Client: The target is a helix-turn-helix protein from Alphaproteobacteria, possibly just one domain of it: MQKSVLRAARAMLDWSQGELAERSGVSVPTIKRLEPGHGEVSARPETLRKLKLTLEAHGIVFLEKPRVGLELQVATAIASVVQGRRCVLIHTSPYEPAIAILPTDARRQAKAARRDGNEQWASSLEQAAREAEKLPLKVDS

The starting minibinder is: SLSFERRRIRKGDRIYPGVIVRSPRSPRLFVVLYPPEAGSYIVIFFINGKQARYFAETFEEAIEIVRENL

Predicted complex (target, then binder):
């Protein structure tokens, strides 16, 4: 694991070094020693395992081929009523507006997401669809 | 062809010089940064509800990553 990758993973979660320490069981002084500079993280295998498992448990995916990278699920799906209709609002990027879809379309997208191995997104879509189908509609709207 | 817009980009408490990269063939927006503490270029974009970050040693490599992900 490169030091830059460790710092970037923590930053994607918006964690301080203290928060990483608390959740991983690795001391703050250890993290402060490991993160600065360039190159590989120099630590015992158990220390690296604790850090990696903690970050993965909170949604970080480490990518190594064909290129070194990181991914984090940031999309949200929220039940809503838009123009008198029960909908799921989807927001996939801070640079794009939210999109309203029908609960049946959200369930269809959830099946596709699950086939692609994105269980977290699939579950979010399904939960939002279930919640949207229960929302009251105003009588006078 | 790619278009480039130089911008000051906020990430957390810091502001970095960066480049917004776009293509007429893709709706996707890419941000290319070189934070001193990272020691590499970082290519940031959103795909399939996820934020992706890739690391590159050179600006040319960063642009190759952009082209691969249009």
């Amino acid at each position: 694991m490169q030091k830059s990758v460790l710092r970037a993973a923590r930053a994607m979660l918006d964690w301080s070094q203290g928060e990483l320490a608390e959740r991983s069981g690795v001391s703050v002084p250890t993290i402060k020693r490991l993160e600065p500079g360039h190159g590989e993280v120099s630590a015992r295998p158990e220390t690296l395992r604790k850090l990696k498992l903690t970050l993965e448990a909170h949604g970080i995916v480490f990518l190594e081929k064909p290129r070194v990278g990181l991914e984090l699920q940031v999309a949200t799906a929220i039940a809503s009523v838009v123009q008198g209709r029960r909908c799921v609002l989807i927001h996939t990027s801070p640079y794009e507006p939210a999109i309203a879809i029908l609960p049946t379309d959200a369930r269809r997208q959830a099946k596709a997401a699950r086939r692609d191995g994105n269980e977290q997104w699939a579950s979010s879509l399904e939960q939002a669809a279930r919640e949207a189908e229960k929302l009251p509609l105003k009588v006078d709207s | 062809s790619l278009s480039f817009e130089r911008r000051r980009i906020r990430k957390g408490d810091r502001i970095y010089p960066g480049v917004i990269v776009r293509s007429p063939r893709s709706p996707r927006l890419f941000v290319v940064l070189y934070p001193p503490e990272a020691g590499s270029y970082i290519v940031i974009f959103f795909i399939n509800g996820k934020q992706a970050r890739y690391f590159a040693e050179t600006f040319e490599e960063a642009i190759e990553i952009v082209r691969e992900n249009l």

Consultant: Every structure and verdict here comes from computed predictions of the interface, with no measured affinities behind them.

Client: The first candidate is R53V. Arg53, on the binder's fifth strand, lies against target Met12 and pairs its backbone with target Leu70. Would you keep the variant or drop it?

Consultant: Keep it; predicted binding improves, so it becomes the template for further mutations. Valine preserves those contacts. Elsewhere, binder Val31 meets target Tyr95, binder Phe55 shifts its contacts toward target Ser4, and binder Glu64 loses its salt bridge to target Arg67. A compact, beta-branched residue probably suits this paired strand better than a long one.

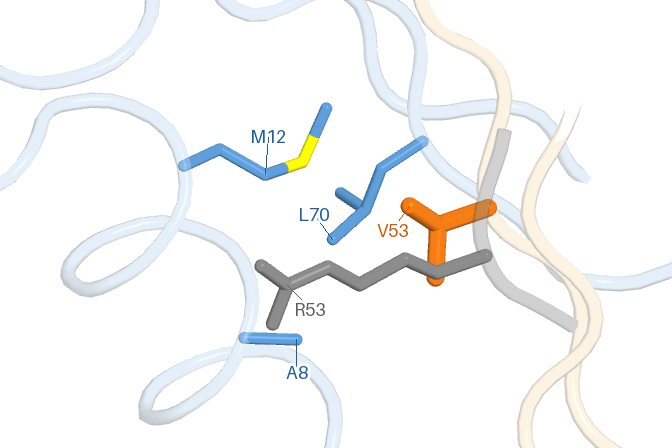
R53V with target Ala8, Met12 and Leu70, showing the old side chain in gray, the new one in orange and target residues in blue. Throughout, dashed lines are the polar contacts of just the one model drawn; the text counts only contacts that most of the models share.

Client: Pro35, on the binder's third strand, has no lasting contact with the target. Could P35D weaken the interaction?

Consultant: Unlikely; it should strengthen it greatly, and it joins the template. Asp35 forms a salt bridge with Arg7 on a target helix, and binder Glu37 now bridges to that arginine too. Charge pairing is the likely reason, though removing a proline may also help the strand.

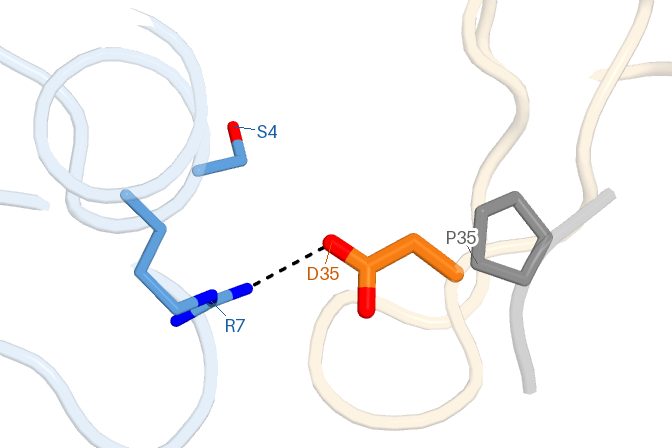
P35D beside target Ser4 and Arg7.

Client: Lys11, on the binder's first strand, rests against target Ala11. Is K11F harmful or helpful to the complex?

Consultant: Helpful, by prediction, so it carries forward. The ring covers target Ala8, Ala11 and Met12, a nonpolar helical patch that plausibly prefers it to a charged side chain. Binder Asp13 also gains a salt bridge to target Arg10, while the backbone of the binder's own Arg10 hydrogen-bonds to target Tyr95.

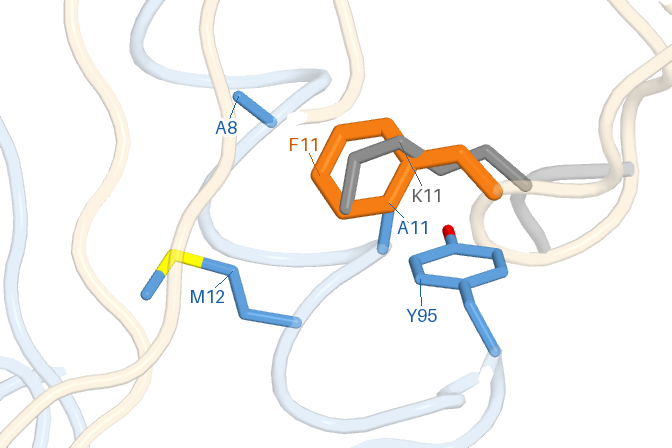
K11F with target Ala8, Ala11, Met12 and Tyr95.

Client: Lys50, on the binder's fifth strand, makes a salt bridge with target Glu71 and touches target Leu72 and Asn118. Would you keep K50R or drop it?

Consultant: Either way; modelled binding hardly shifts, and the template stays. Arginine retains only the Asn118 contact, which suggests that this salt bridge is dispensable, at least while the side chain remains long and positive.

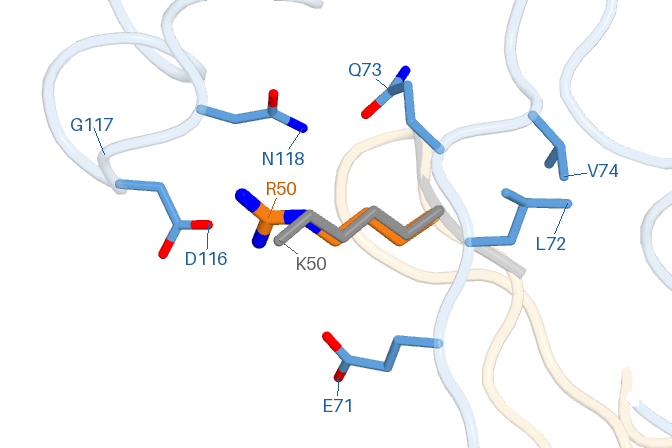
K50R near target Glu71, Leu72 and Asn118.

Client: Leu29, in a binder loop, leans on target Glu96. Could L29E weaken the interaction?

Consultant: Yes, it is predicted to weaken it, so leucine stays. Glu29 finds no stable partner. Binder Ile9 and Arg10 lose hold of target Tyr95, and binder Arg22 loses its salt bridge to Glu96. Placing one acid beside another probably repels this target loop.

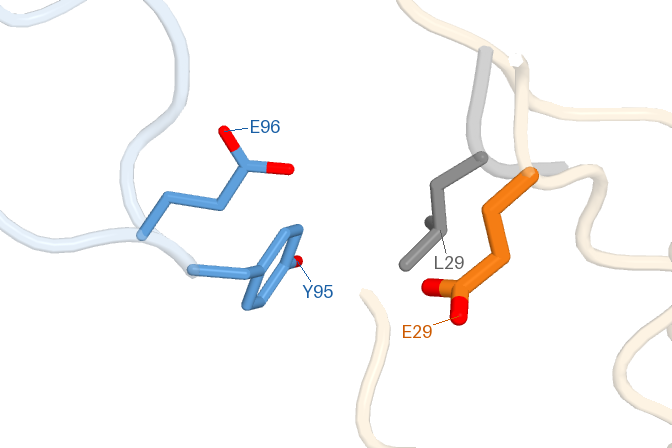
L29E with target Tyr95 and Glu96.

Client: Binder Glu37, also in a loop, lies against target Arg7 and Gly37, with a salt bridge to the arginine and a hydrogen bond to the glycine's backbone. Is E37S harmful or helpful?

Consultant: Neither; the prediction is roughly neutral, and the template keeps glutamate. Serine only grazes target Arg7, Gly37 and His38. The lost bonds seem to add little, perhaps because binder Asp35 already pairs with Arg7.

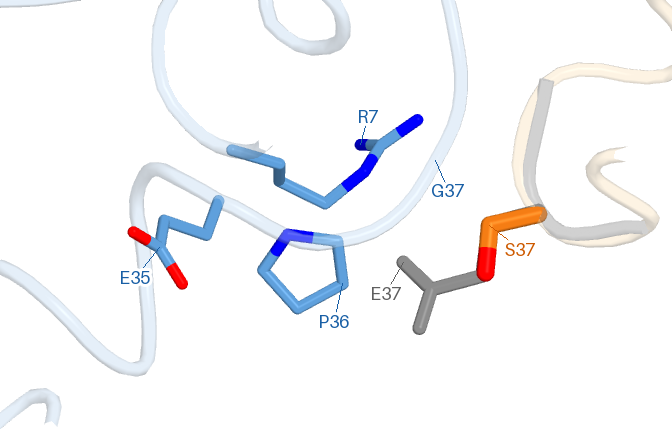
E37S beside target Arg7, Pro36 and Gly37.

Client: Gln51, on the binder's fifth strand, touches target Met12 and Val74 and pairs its backbone with target Leu72. Would you keep Q51L or drop it?

Consultant: Drop it; predicted binding suffers. Leucine makes the same contacts, so its immediate neighbors don't explain the result. The cost may be indirect, since binder Ile9, Arg10 and Arg22 lose their links to the target loop carrying Tyr95 and Glu96.

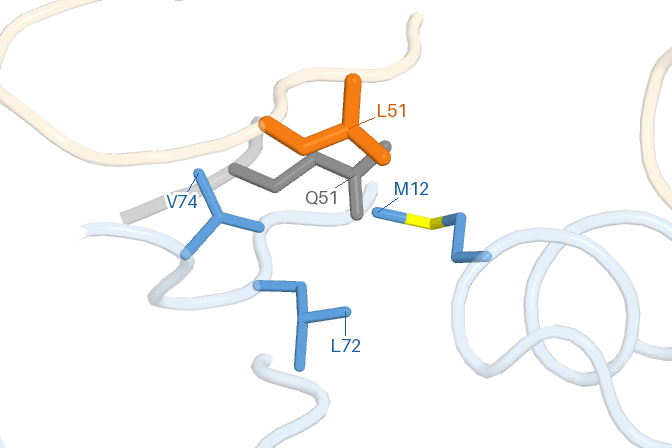
Q51L with target Met12, Leu72 and Val74.

Client: Binder Val53 sits against target Met12, its backbone bonded to target Leu70. Could V53F weaken the interaction?

Consultant: Yes, weaker binding is expected, and valine remains. The ring reaches target Ala8 and Leu70 as well as Met12. However, binder Phe11 loses Met12, and binder Ile9 and Arg10 lose target Tyr95. A bulky residue may crowd the patch that Phe11 already covers, which fits valine faring better here than either larger side chain.

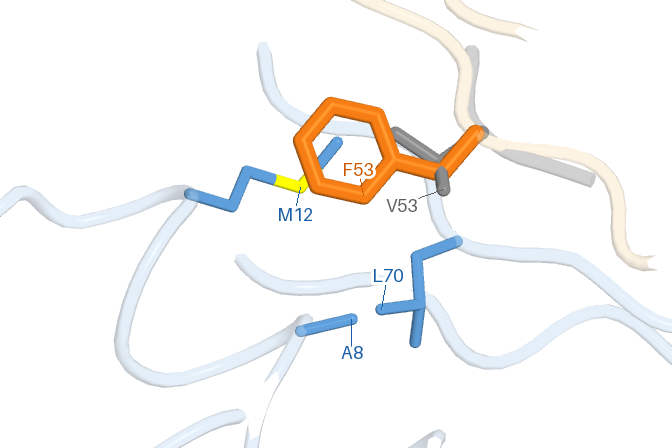
V53F with target Ala8, Met12 and Leu70.

Client: Ile65, on the binder's helix, contacts Arg67 in a target loop. Is I65W harmful or helpful to the complex?

Consultant: Neither; it computes as roughly neutral, so isoleucine stays. Tryptophan keeps Arg67 and adds target Pro66, while binder Phe55 loses target Gly69. The extra bulk appears to fit without offering a net benefit.

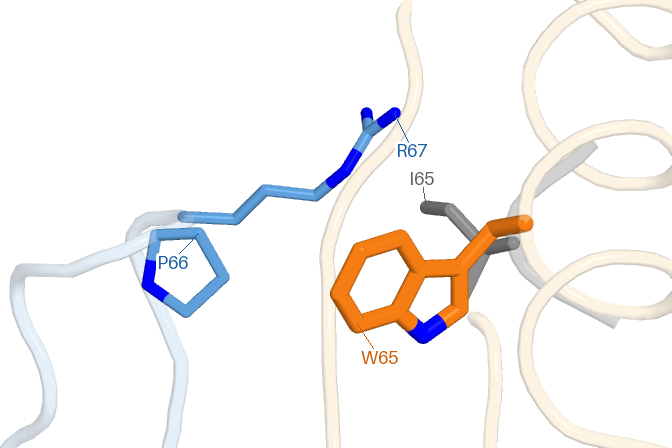
I65W beside target Pro66 and Arg67.

Client: Phe4, on the binder's first strand, makes no consistent target contact. Would you keep F4L or drop it?

Consultant: Either way; predicted binding is much the same, and the template is unchanged. Leucine doesn't engage the target either, which probably explains the indifference. Binder Lys50 loses its contact with target Asn118 at no apparent cost.

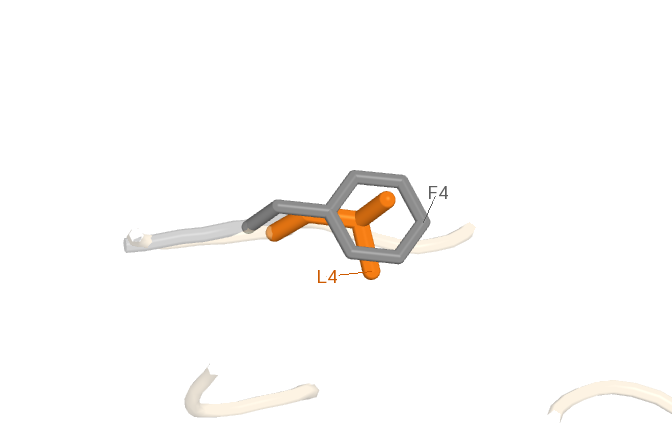
F4L, with no target residue near enough to draw.

Client: In the template, binder Lys50 still meets target Glu71, Leu72 and Asn118. Could K50S weaken the interaction?

Consultant: Yes, the modelled interaction weakens, so lysine stays. Serine hydrogen-bonds to Asn118 but gives up Glu71 and Leu72. Arginine loses those too without penalty, so the missing salt bridge cannot be the whole explanation. Length or positive charge, which lysine and arginine share, may be what matters.

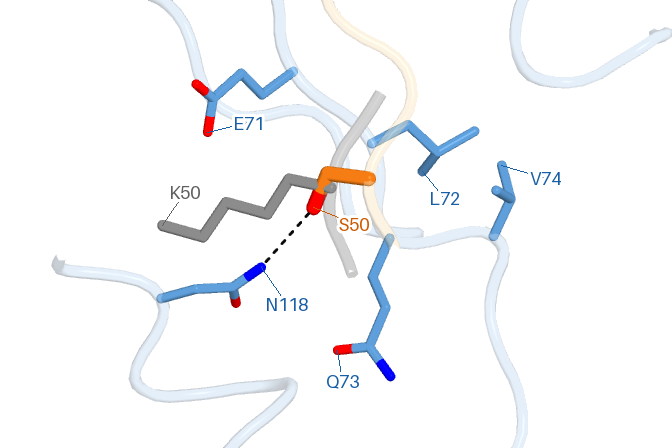
K50S near target Glu71, Leu72 and Asn118.

Client: E37I puts a nonpolar residue where binder Glu37 bonds to target Arg7 and Gly37. Is that harmful or helpful?

Consultant: Neither; it is expected to be about neutral and isn't carried forward. Isoleucine lies against target Arg7, Pro36 and Gly37 without the polar bonds, and binder Phe55 loses target Gly69. As with serine, the charge seems unnecessary.

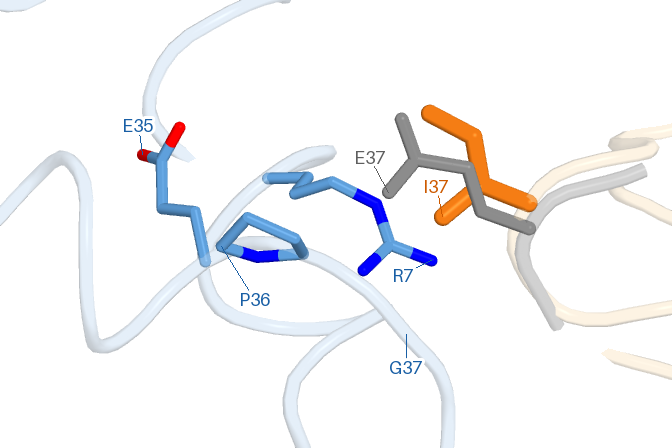
E37I with target Arg7, Pro36 and Gly37.

Client: Phe46, on the binder's fourth strand, nestles against target Val74, Ser93, Pro94 and Tyr95. Would you keep F46H or drop it?

Consultant: Either way; computed binding barely moves, so phenylalanine remains. Histidine loses Val74 but covers the target loop from Thr92 to Tyr95 and hydrogen-bonds to Ser93. It is still a flat ring, and the polar bond may offset the lost nonpolar contact.

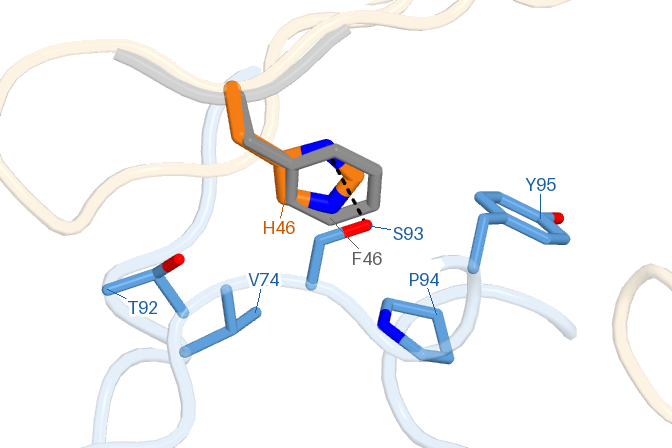
F46H with target Val74 and Thr92 through Tyr95.

Client: Arg14, on the binder's second strand, sits close to the similarly charged target Arg7. Could R14N weaken the interaction?

Consultant: Unlikely; it is predicted to stay similar, and the template keeps arginine. Asparagine removes the like charge but makes no regular target contact. Any repulsion is probably mild, perhaps softened by the binder's acids around Arg7.

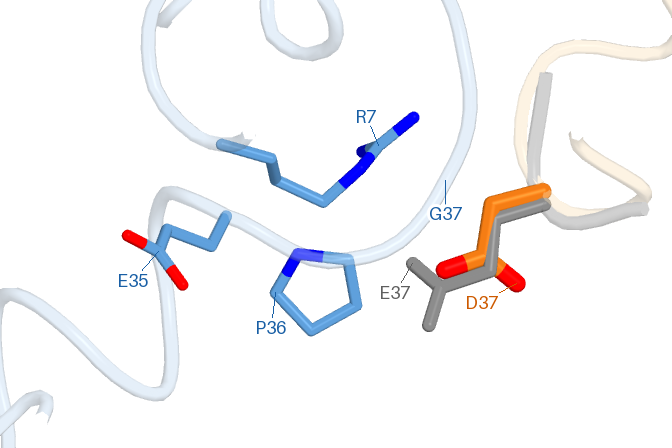
R14N near target Arg7.

Client: Val31, on the binder's third strand, touches target Tyr95. Would you keep V31Y or drop it?

Consultant: Keep it; predicted binding improves, and this becomes the template. Tyrosine stays against Tyr95 and adds a hydrogen bond to target Glu96. Binder Arg22 and Leu29 give up Glu96, and binder Asn48 loses its hydrogen bond to target Asp116. A ring with a polar tip seems to serve this loop well enough to outweigh those losses.

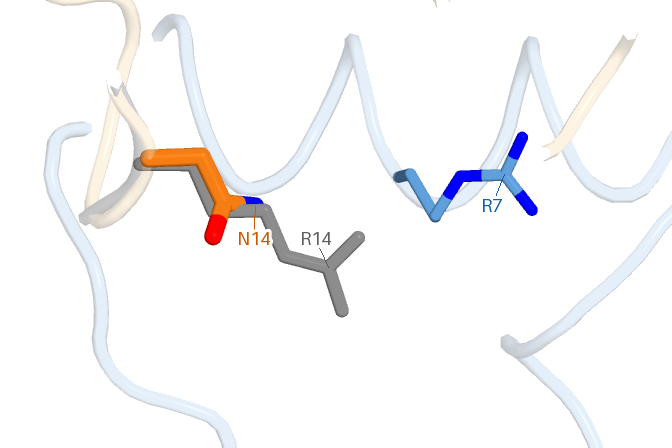
R14N near target Arg7.



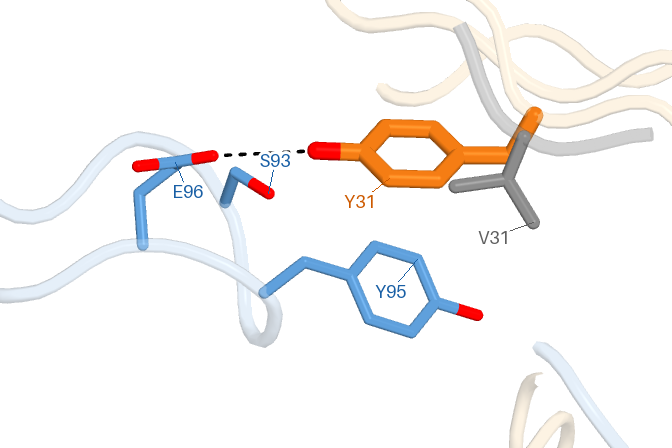
V31Y with target Ser93, Tyr95 and Glu96.

Client: On this template, binder Glu37 still bonds to target Arg7 and Gly37. Could E37D weaken the interaction?

Consultant: Unlikely; modelled binding stays similar, so glutamate remains. The shorter aspartate touches only Gly37, while target Gln73 trades a hydrogen bond with binder Gly49 for contact with binder Lys50. E37D is also predicted to be neutral on the earlier Val31 template, where it touches Arg7 and Gly37 without the polar bonds. Glutamate's reach seems to matter little in either setting.

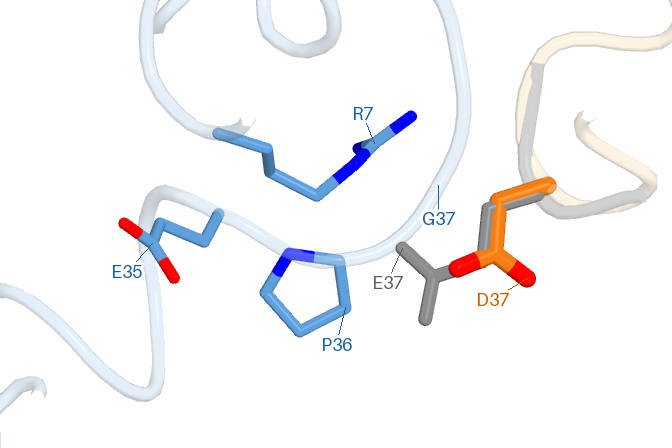
E37D beside target Arg7, Pro36 and Gly37.

Client: Gly49, in the binder loop before the fifth strand, hydrogen-bonds through its backbone to target Gln73, Val74 and Ala75. Is G49L harmful or helpful to the complex?

Consultant: Harmful, by prediction, so glycine stays. Leucine retains those bonds and adds contact with target Ala75 and Trp121, but binder Asn48 loses its backbone hydrogen bond to target Asn118. The loop may need a shape that glycine adopts more easily.

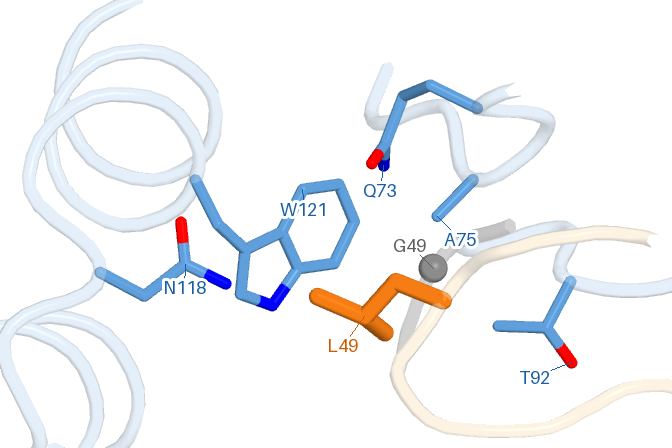
G49L with target Gln73, Ala75, Asn118 and Trp121.

Client: E37W places a large ring where binder Glu37 meets target Arg7 and Gly37. Would you keep it or drop it?

Consultant: Either way; expected binding doesn't shift, and the template stands. Tryptophan rests on target Arg7 and Pro36 without glutamate's polar bonds. Small, acidic, branched and aromatic replacements all fare alike, suggesting a permissive loop position.

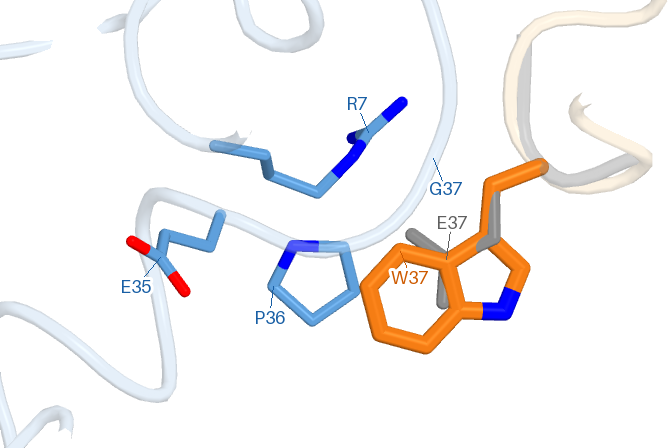
E37W with target Arg7, Pro36 and Gly37.

Client: Which candidate is best overall?

Consultant: K11F/V31Y/P35D/R53V, which has a confidently modelled interface and is predicted to bind far better than the start: SLSFERRRIRFGDRIYPGVIVRSPRSPRLFYVLYDPEAGSYIVIFFINGKQAVYFAETFEEAIEIVRENL

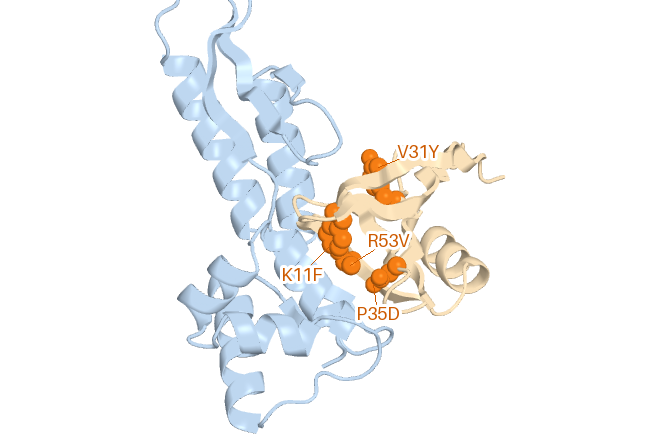
The whole final complex, with the target in pale blue, the binder in pale orange and the side chains that differ from the start as orange spheres.

Client: What does this target want from a binder?

Consultant: The predictions favor a binder whose backbone, at positions 49, 51 and 53, pairs with the target stretch from Leu70 to Ala75. Along that part of the binder they prefer glycine at 49, a long positive side chain at 50, glutamine over leucine at 51 and compact valine at 53.

On the target helix, they favor an aromatic ring from binder position 11 over Ala8, Ala11 and Met12, and an acid from position 35 beside Arg7, the largest single gain. The target loop around Tyr95 and Glu96 suits tyrosine at binder position 31 and accepts either phenylalanine or histidine at 46. Binder Tyr54 and Phe55 add further packing, and binder Glu61 and Glu68 pair with target Arg67, though no candidate tests their importance.

The mutations to avoid, on these predictions, are an acid at binder position 29 near target Glu96, leucine at 49 or 51, serine at 50 and a bulky ring at 53. Binder positions 4, 14, 37 and 65 tolerate the replacements tried but gain nothing from them. Added bulk is favored only where it suits the local chemistry and leaves room for the neighbors that carry the interface.